# Designing a minibinder for Trichuris FAM136A

The target is protein FAM136A from Trichuris.

Target sequence: MADPVASKLEDAIVNLVEDIDKTHIRPLQQKMYSCASKCCSDTSGNMQSVQSCISRCSSQTEKIGAYIQAEMEKLQNRVQRCEMACQDEVQDRATSANEKPNRKMLESCIAKCADDCLRALPNFRKRIVEYIEGSN

Starting binder: MRSLSDLIYAAKLLFAALLVFPGNAEEAEKKLLSAPEPPDPVARYFYKLALKIVREKKKIQKRLKR

Computed backbone of the complex, before any changes:
Amino acid sequence: MADPVASKLEDAIVNLVEDIDKTHIRPLQQKMYSCASKCCSDTSGNMQSVQSCISRCSSQTEKIGAYIQAEMEKLQNRVQRCEMACQDEVQDRATSANEKPNRKMLESCIAKCADDCLRALPNFRKRIVEYIEGSN
Amino acid sequence: MRSLSDLIYAAKLLFAALLVFPGNAEEAEKKLLSAPEPPDPVARYFYKLALKIVREKKKIQKRLKR
């Protein structure tokens, strides 16, 4: 990746994933496995009650996963629409001029999409972190 | 041309892999393998890391069934 703005976005996404993993996902996974371990130590129930107990331990992780998936999909769609608009604009100008699409114009427009995504990341991170922390 | 949306998609797959419970790892692997590997180097790294994580969880689940 040679484009400076695209490289900044790549670095920001890598940092986002690594940070959320270390600070929130690993503690969440630890809690889930600790919960399941406690279910297994209860000898007062039958086999079905232990399995039901274990199944309840993953409920919080599943809800958090679904939230992250939805937020990531919204961000992906936002970027994709921006990229498609760039392609349409460059094609429209090429058609009007009876010329081939201008590659430099496309690259400049895509760089604006990357920059827009970069500006959205702080609030995106905040929503994910607050959801995880609010879930307990 | 590389796609910025592919980068975000690959990161989405990586988050899913990080959170998947080992009992669901086999299904998660099947879903990953059905998706095309992205051509962008960073997105490909995310995809490959997601696949590695799911496969390690699949190995853990296989050992626990013993």
């Amino acid at each position: 990746m040679a484009d400076p703005v695209a490289s900044k976005l790549e670095d920001a996404i890598v940092n986002l994933v690594e940070d959320i993993d270390k600070t929130h996902i690993r503690p969440l996974q630890q809690k889930m496995y600790s919960c399941a371990s406690k279910c297994c130590s209860d000898t007062s129930g039958n086999m079905q009650s232990v399995q039901s107990c274990i199944s309840r331990c993953s409920s919080q992780t599943e809800k958090i996963g679904a939230y992250i998936q939805a937020e990531m999909e919204k961000l992906q769609n936002r970027v994709q629409r921006c990229e498609m608009a760039c392609q349409d604009e460059v094609q429209d100008r090429a058609t009007s001029a009876n010329e081939k699409p201008n590659r430099k114009m496309l690259e400049s427009c895509i760089a604006k999409c990357a920059d827009d995504c970069l500006r959205a990341l702080p609030n995106f991170r905040k929503r994910i972190v607050e959801y995880i922390e609010g879930s307990n | 041309m590389r796609s910025l949306s592919d980068l975000i998609y690959a990161a989405k797959l990586l988050f899913a892999a990080l959170l998947v419970f080992p009992g669901n790892a086999e299904e998660a692997e099947k879903k990953l393998l059905s998706a095309p590997e992205p051509p962008d180097p960073v997105a490909r790294y995310f995809y490959k890391l997601a696949l590695k994580i799911v496969r390690e969880k699949k190995k853990i689940q296989k050992r626990l069934k013993r």

All structures and mutation effects here are computed predictions, not measurements.

## The ends of the binder's first helix

Problem: Binder Ser5 touches target Gln80 and Glu83, while binder Phe21 lies against target Met32 and Tyr33. How does S5T/F21N compare with the start?

Solution: It is a better predicted binder and becomes the template, the design that later variants build on. Thr5 adds a hydrogen bond to target Glu83 and contact with Gln76. Asn21 leaves target Tyr33 and hydrogen-bonds to Ser58 and Glu62. Either site may explain the gain.

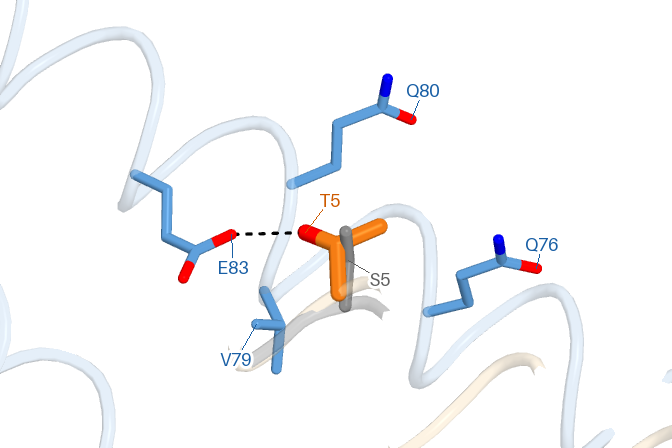
S5T beside target Gln76, Val79, Gln80 and Glu83, with the old side chain gray, the new orange and target residues blue. Dashes in these pictures mark polar contacts in a single prediction; the text counts only contacts that most of the models share.

Problem: Binder Arg2 forms a salt bridge with target Glu10, and binder Tyr9 meets target Gln76. Binder Ser3 and Asn24 graze target Glu83 and Glu62, respectively. What does R2G/S3P/Y9R/N24D do?

Solution: The calculation favors it, making it the template. The salt bridge disappears and Asp24 has no lasting partner, but Pro3 meets target Met1, Arg9 keeps target Gln76, and binder Leu7 gains target Ile13. No single mutation can be credited.

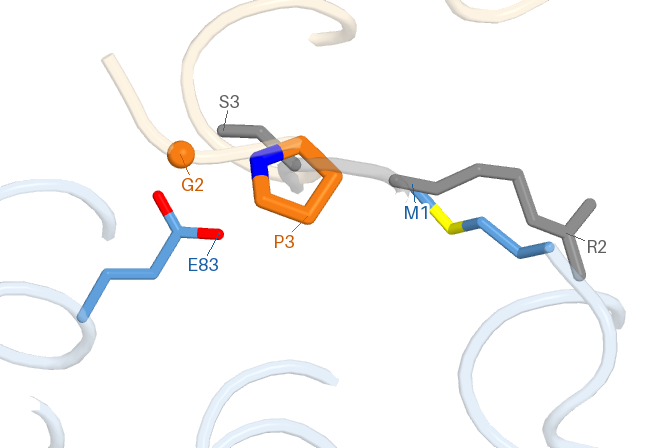
R2G/S3P near target Met1 and Glu83, with the old binder superimposed on the new pose.

Problem: Binder Ala16 grazes target Gln69, and binder Leu19 rests on target Ile25 and Thr61. How does A16E/L19A fare?

Solution: It is predicted to bind more weakly. Glu16 reaches target Gln69, but Ala19 only skims the surface, and binder Leu7 loses target Ile13. Reduced hydrophobic packing is a plausible cause.

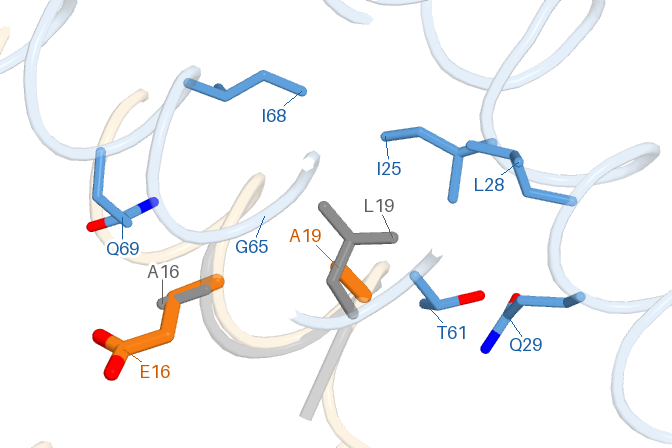
A16E/L19A near target Ile25, Thr61 and Gln69.

Problem: Binder Thr5 hydrogen-bonds to target Gln80 and Glu83, and binder Leu19 touches target Ile25 and Thr61. What about T5S/L19F?

Solution: Predicted binding is about the same, so the template stays. Ser5 keeps the Glu83 bonds, and Phe19 adds target Leu28, Ile64, Gly65 and Ile68. Losses at binder Leu7, Leu18 and Asn21 may offset this wider coverage.

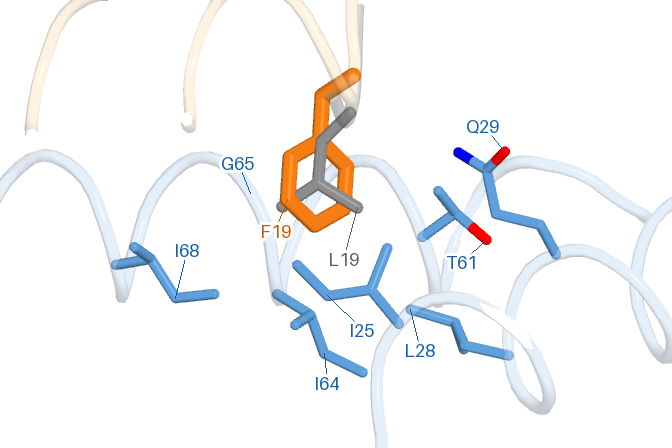
L19F among target Ile25, Leu28, Thr61, Ile64 and Ile68.

Problem: Binder Thr5 bonds to target Gln80 and Glu83, while the binder's loop residue Asp40 sits near the similarly charged target Glu10. What follows from T5S/D40N?

Solution: The calculation shows no clear preference, and the template stays. Ser5 retains the Glu83 bonds, and Asn40 hydrogen-bonds to target Glu10, suggesting that the charge repulsion costs little.

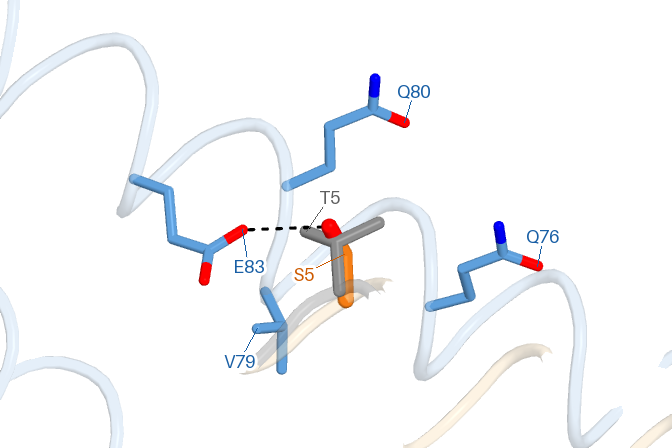
T5S beside target Gln80 and Glu83.

Problem: Binder Pro3 touches target Met1, and binder Leu4 nestles among target Met1, Val79, Glu83, Ile110, Cys113 and Ala114. How does P3F/L4F compare?

Solution: It is a far poorer predicted binder. Phe3 meets target Glu10, while Phe4 trades target Met1, Val79 and Cys113 for Ala6 and Leu9. A rigid ring may fit leucine's pocket badly, though Phe3 could contribute.

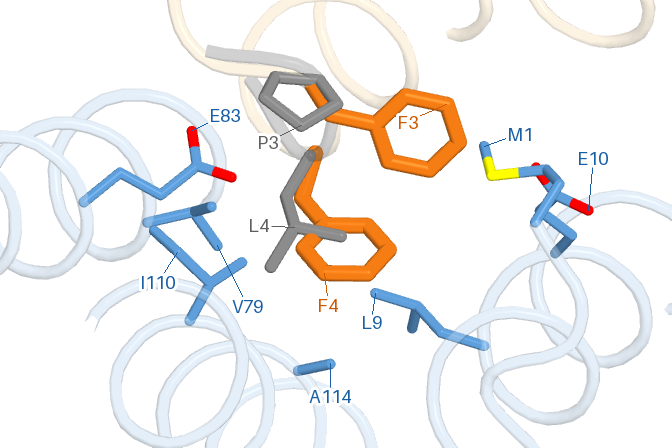
P3F/L4F near target Met1, Leu9, Glu10, Val79 and Ile110.

## The central face and the binder's third helix

Problem: Binder Phe46, in the third helix, leans on target Ile13 and Val14. What does F46L do?

Solution: It is predicted to bind more tightly and becomes the template. Leu46 touches only target Val14, and binder Asp40 no longer lies near target Glu10. A smaller side chain may ease the fit, but the contacts do not clearly explain the gain.

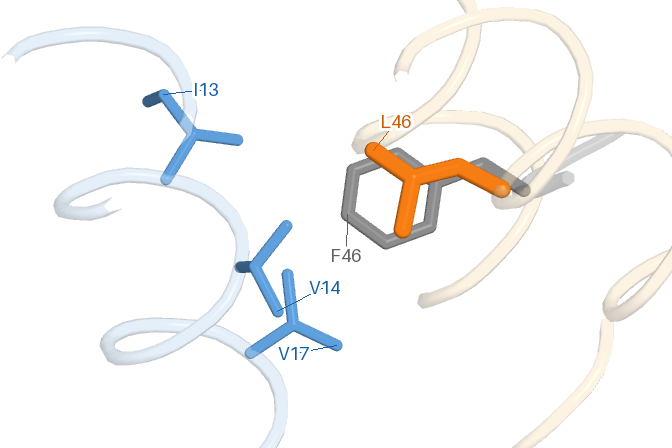
F46L beside target Ile13, Val14 and Val17.

Problem: Binder Leu7 touches target Leu9, Glu10 and Ile13, and binder Phe15 sits among target Val17, Ile20, Ile25, Ile68 and Met72. Binder Arg9 and Val42 meet target Gln76 and Glu10, respectively. How does L7F/R9K/F15Y/V42L fare?

Solution: The calculation strongly disfavors it. Phe7 loses target Leu9, Lys9 hardly reaches target Gln76, and Phe7 and Leu42 take over target Val14 from binder Leu46. Tyr15 keeps its partners, but burying a hydroxyl among them may be costly.

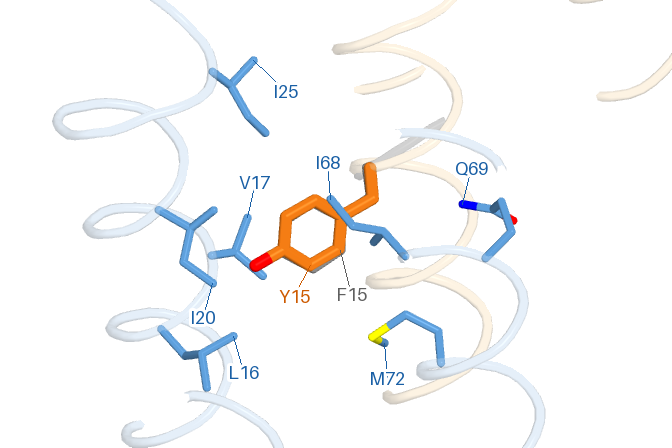
F15Y among target Val17, Ile20, Ile25, Ile68 and Met72.

Problem: Binder Gly2 grazes target Glu83, to which binder Thr5 bonds. Binder Lys12 lies along target Gln69 and Met72, and binder Asn21 now only skims target Met32, Ser58 and Glu62. What about G2R/T5S/K12R/N21F?

Solution: It is expected to hurt binding. Arg2 makes little contact, Ser5 keeps its bonds, Arg12 adds hydrogen bonds to target Gln69 and Gln76, and Phe21 rests on target Met32. Binder Leu46 loses target Val14, but the cause remains unclear.

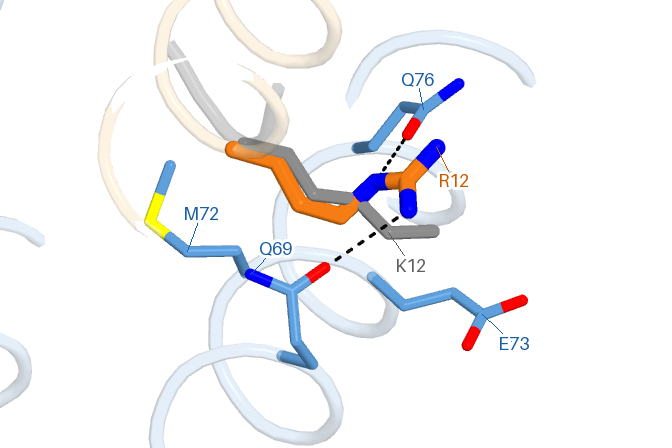
K12R beside target Gln69, Met72, Glu73 and Gln76.

Problem: Binder Ala16 lightly brushes target Gln69. What does A16E do alone?

Solution: Predicted binding is essentially unchanged, so the template stays. Glu16 settles against target Gln69 without evident benefit, which points to L19A as the likely liability in A16E/L19A.

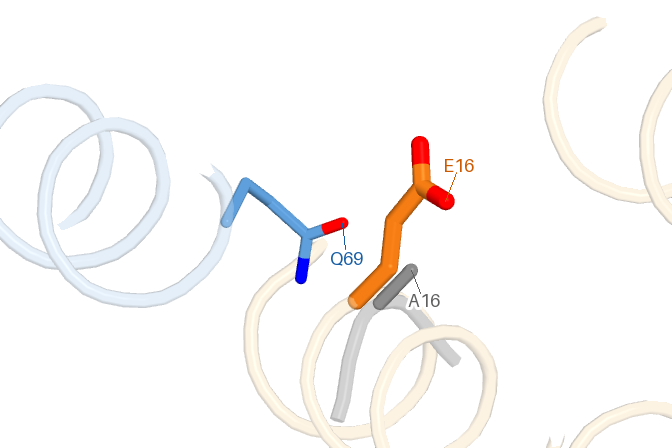
A16E beside target Gln69.

Problem: Binder Ile53, in the third helix, has no lasting target partner. How does I53T compare?

Solution: The calculation is indifferent, and the template stays. Thr53 also lacks a partner, which probably explains the tolerance.

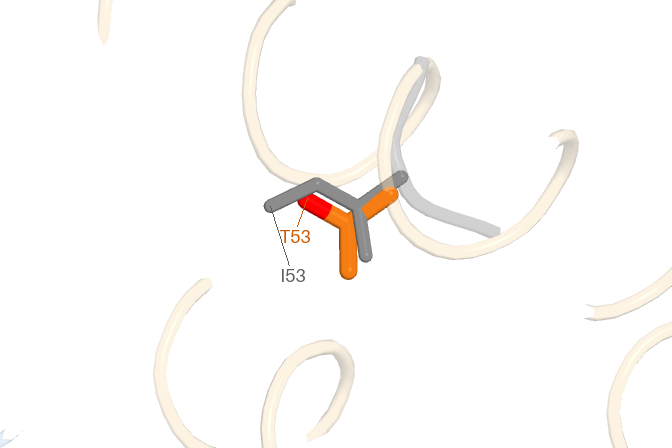
I53T, with no target residue close enough to draw.

## Along the first helix and its flanks

Problem: Binder Leu4 fills the pocket of target Val79, Glu83, Ile110, Cys113 and Ala114. Binder Leu18 rests on target Asp21 and Ile25. What follows from L4V/L18A?

Solution: It is predicted to impair binding. Val4 loses target Ile110 and Cys113, and Ala18 retains only a backbone hydrogen bond to target Gln29. The shorter side chains probably leave space unfilled.

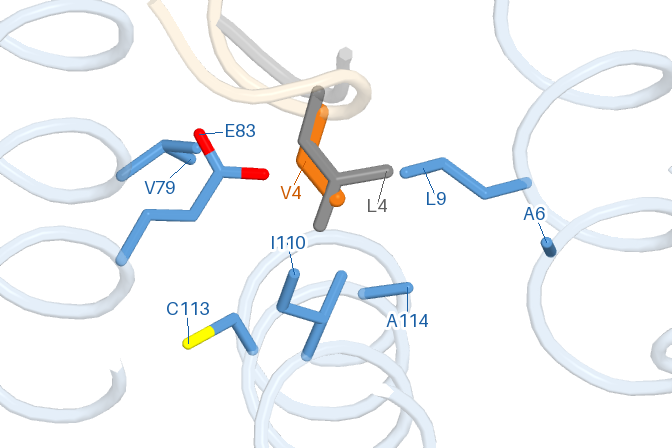
L4V among target Val79, Glu83, Ile110, Cys113 and Ala114.

Problem: Binder Leu18 touches target Asp21 and Ile25, and binder Lys57 grazes target Gln29. How does L18F/K57E fare?

Solution: Predicted binding is much weaker. Phe18 adds target Val17, Glu57 skims target Tyr33, and binder Leu46 loses target Val14. Crowding by the ring or the charge reversal could be responsible.

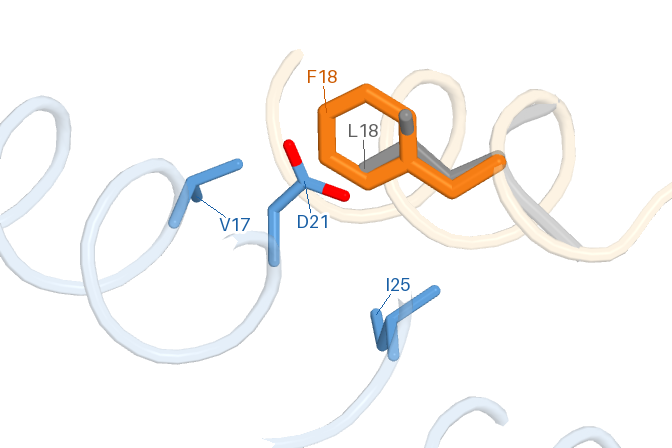
L18F beside target Val17, Asp21 and Ile25.

Problem: Binder Thr5, Arg9 and Val42 meet target Glu83, Gln76 and Glu10, respectively, while binder Phe15 reaches target Ile20 and Ile25 in its pocket. What does T5L/R9L/F15L/V42Y do?

Solution: It is a far poorer predicted binder. Leu5 loses the Glu83 hydrogen bonds, Leu9 hardly reaches Gln76, and Leu15 misses both isoleucines. These losses probably outweigh Tyr42's new hydrogen bond to target Asp11.

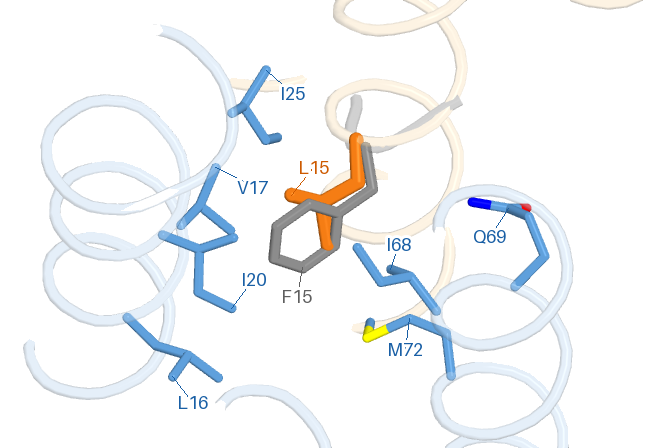
F15L among target Val17, Ile20, Ile25, Ile68 and Met72.

Problem: Binder Lys12 touches target Gln69 and Met72, with a backbone hydrogen bond to Gln69, and binder Leu46 meets target Val14. What about K12F/L46I?

Solution: It is expected to hurt binding greatly. Both new residues keep their packing partners, but the hydrogen bond disappears. That loss, or isoleucine's different branching, may matter.

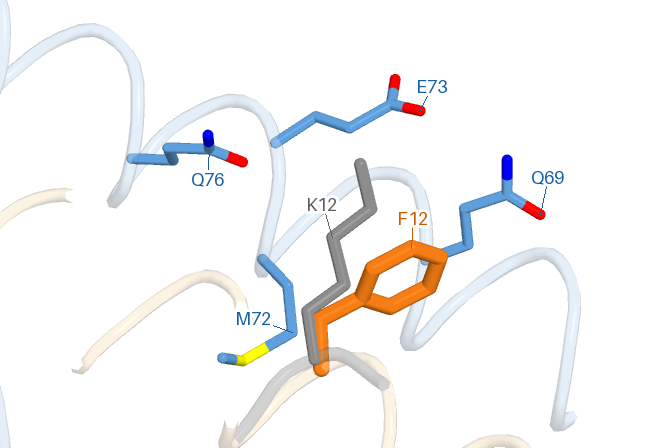
K12F beside target Gln69, Met72, Glu73 and Gln76.

Problem: Binder Pro22, in the second helix, grazes target Tyr33. How does P22L compare?

Solution: It is a comparable predicted binder and is not kept. Leu22 also just brushes target Tyr33, suggesting a peripheral position.

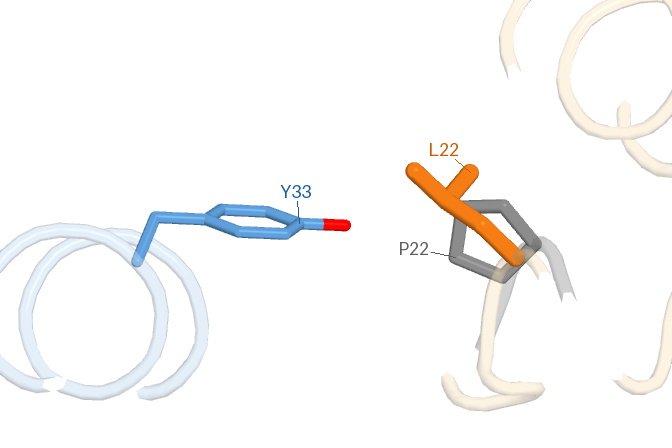
P22L beside target Tyr33.

Problem: Binder Phe15 sits among target Val17, Ile20, Ile25, Ile68 and Met72. What does F15W do?

Solution: The calculation disfavors it. Trp15 keeps those partners and adds target Leu16, Phe124 and Ile128. The larger ring may strain the pocket, so more contact need not mean a better fit.

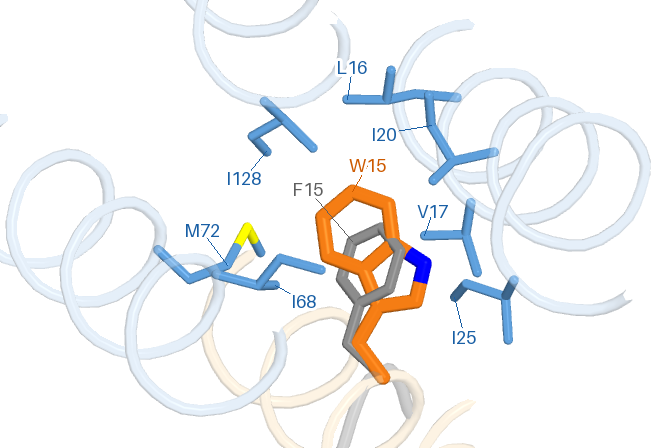
F15W among target Leu16, Ile20, Ile68, Met72 and Ile128.

Problem: Binder Leu4's partners include target Val79 and Cys113. Binder Leu7, Arg9 and Leu18 touch target Leu9, Gln76 and Ile25, respectively. How does L4Y/L7F/R9E/L18F fare?

Solution: It is predicted to bind far more weakly. Tyr4, like Phe4, abandons target Val79 and Cys113 for Ala6 and Leu9, and Phe7 loses target Leu9. Glu9 hydrogen-bonds to target Gln76, and Phe18 adds target Val17. The rings together may unseat the helix.

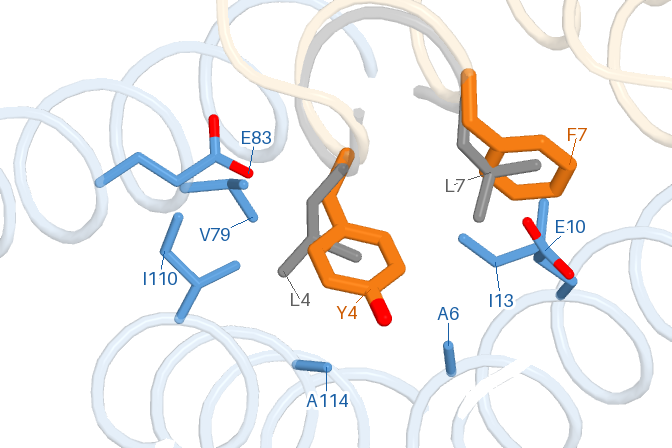
L4Y/L7F near target Ala6, Glu10, Ile13, Val79 and Ile110.

Problem: Binder Arg9 rests on target Gln76, and binder Val42 on target Glu10. What follows from R9P/V42L?

Solution: It is predicted to impair binding severely. Pro9 keeps target Gln76 and Leu42 adds target Val14, but binder Thr5 loses its Glu83 bonds and binder Leu4 loses target Ile110. Proline, lacking a backbone NH, probably distorts the helix, though Leu42 may contribute.

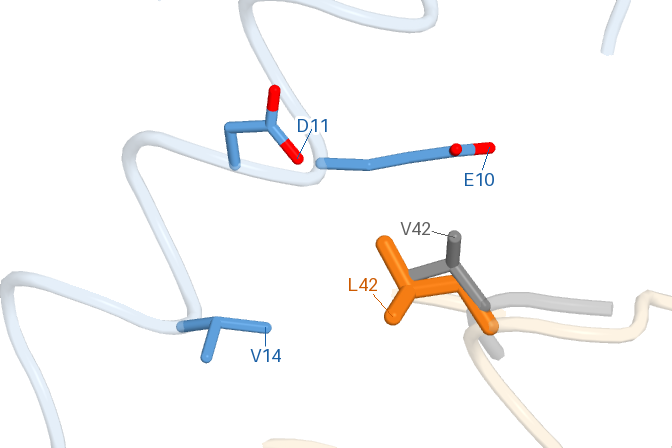
V42L beside target Glu10, Asp11 and Val14.

## The whole interface

The best design carries R2G/S3P/S5T/Y9R/F21N/N24D/F46L. It is a far better predicted binder than the start, with a confidently modelled interface.

Final binder: MGPLTDLIRAAKLLFAALLVNPGDAEEAEKKLLSAPEPPDPVARYLYKLALKIVREKKKIQKRLKR

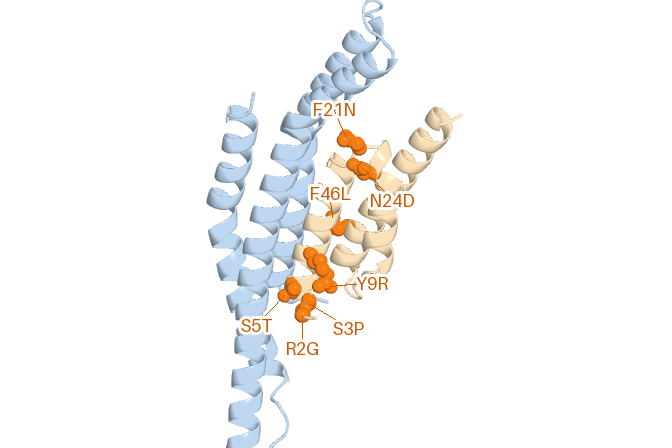
The final complex, with the target pale blue, the binder pale orange and side chains that differ from the start as orange spheres.

The predictions favor a first helix with closely fitted hydrophobic side chains. Binder Leu4 sits by target Val79, Ile110 and Cys113, binder Leu7 and Ile8 by target Ile13, and binder Phe15 among target Val17, Ile20, Ile68 and Met72. Binder Leu18 and Leu19 cover target Ile25, with phenylalanine apparently tolerated at 19. From the third helix, leucine at 46 is favored over phenylalanine against target Val14.

The favored designs also keep polar anchors: threonine or serine at binder position 5 for target Glu83, and binder Lys12 at target Gln69.

The predictions argue against tryptophan at binder position 15. Less certainly, because these mutations come in combinations, they discourage tyrosine or leucine at 15, aromatic rings at 4, 7, 12 and 18, shorter side chains at 4, 18 and 19, larger ones at 42, and proline at 9.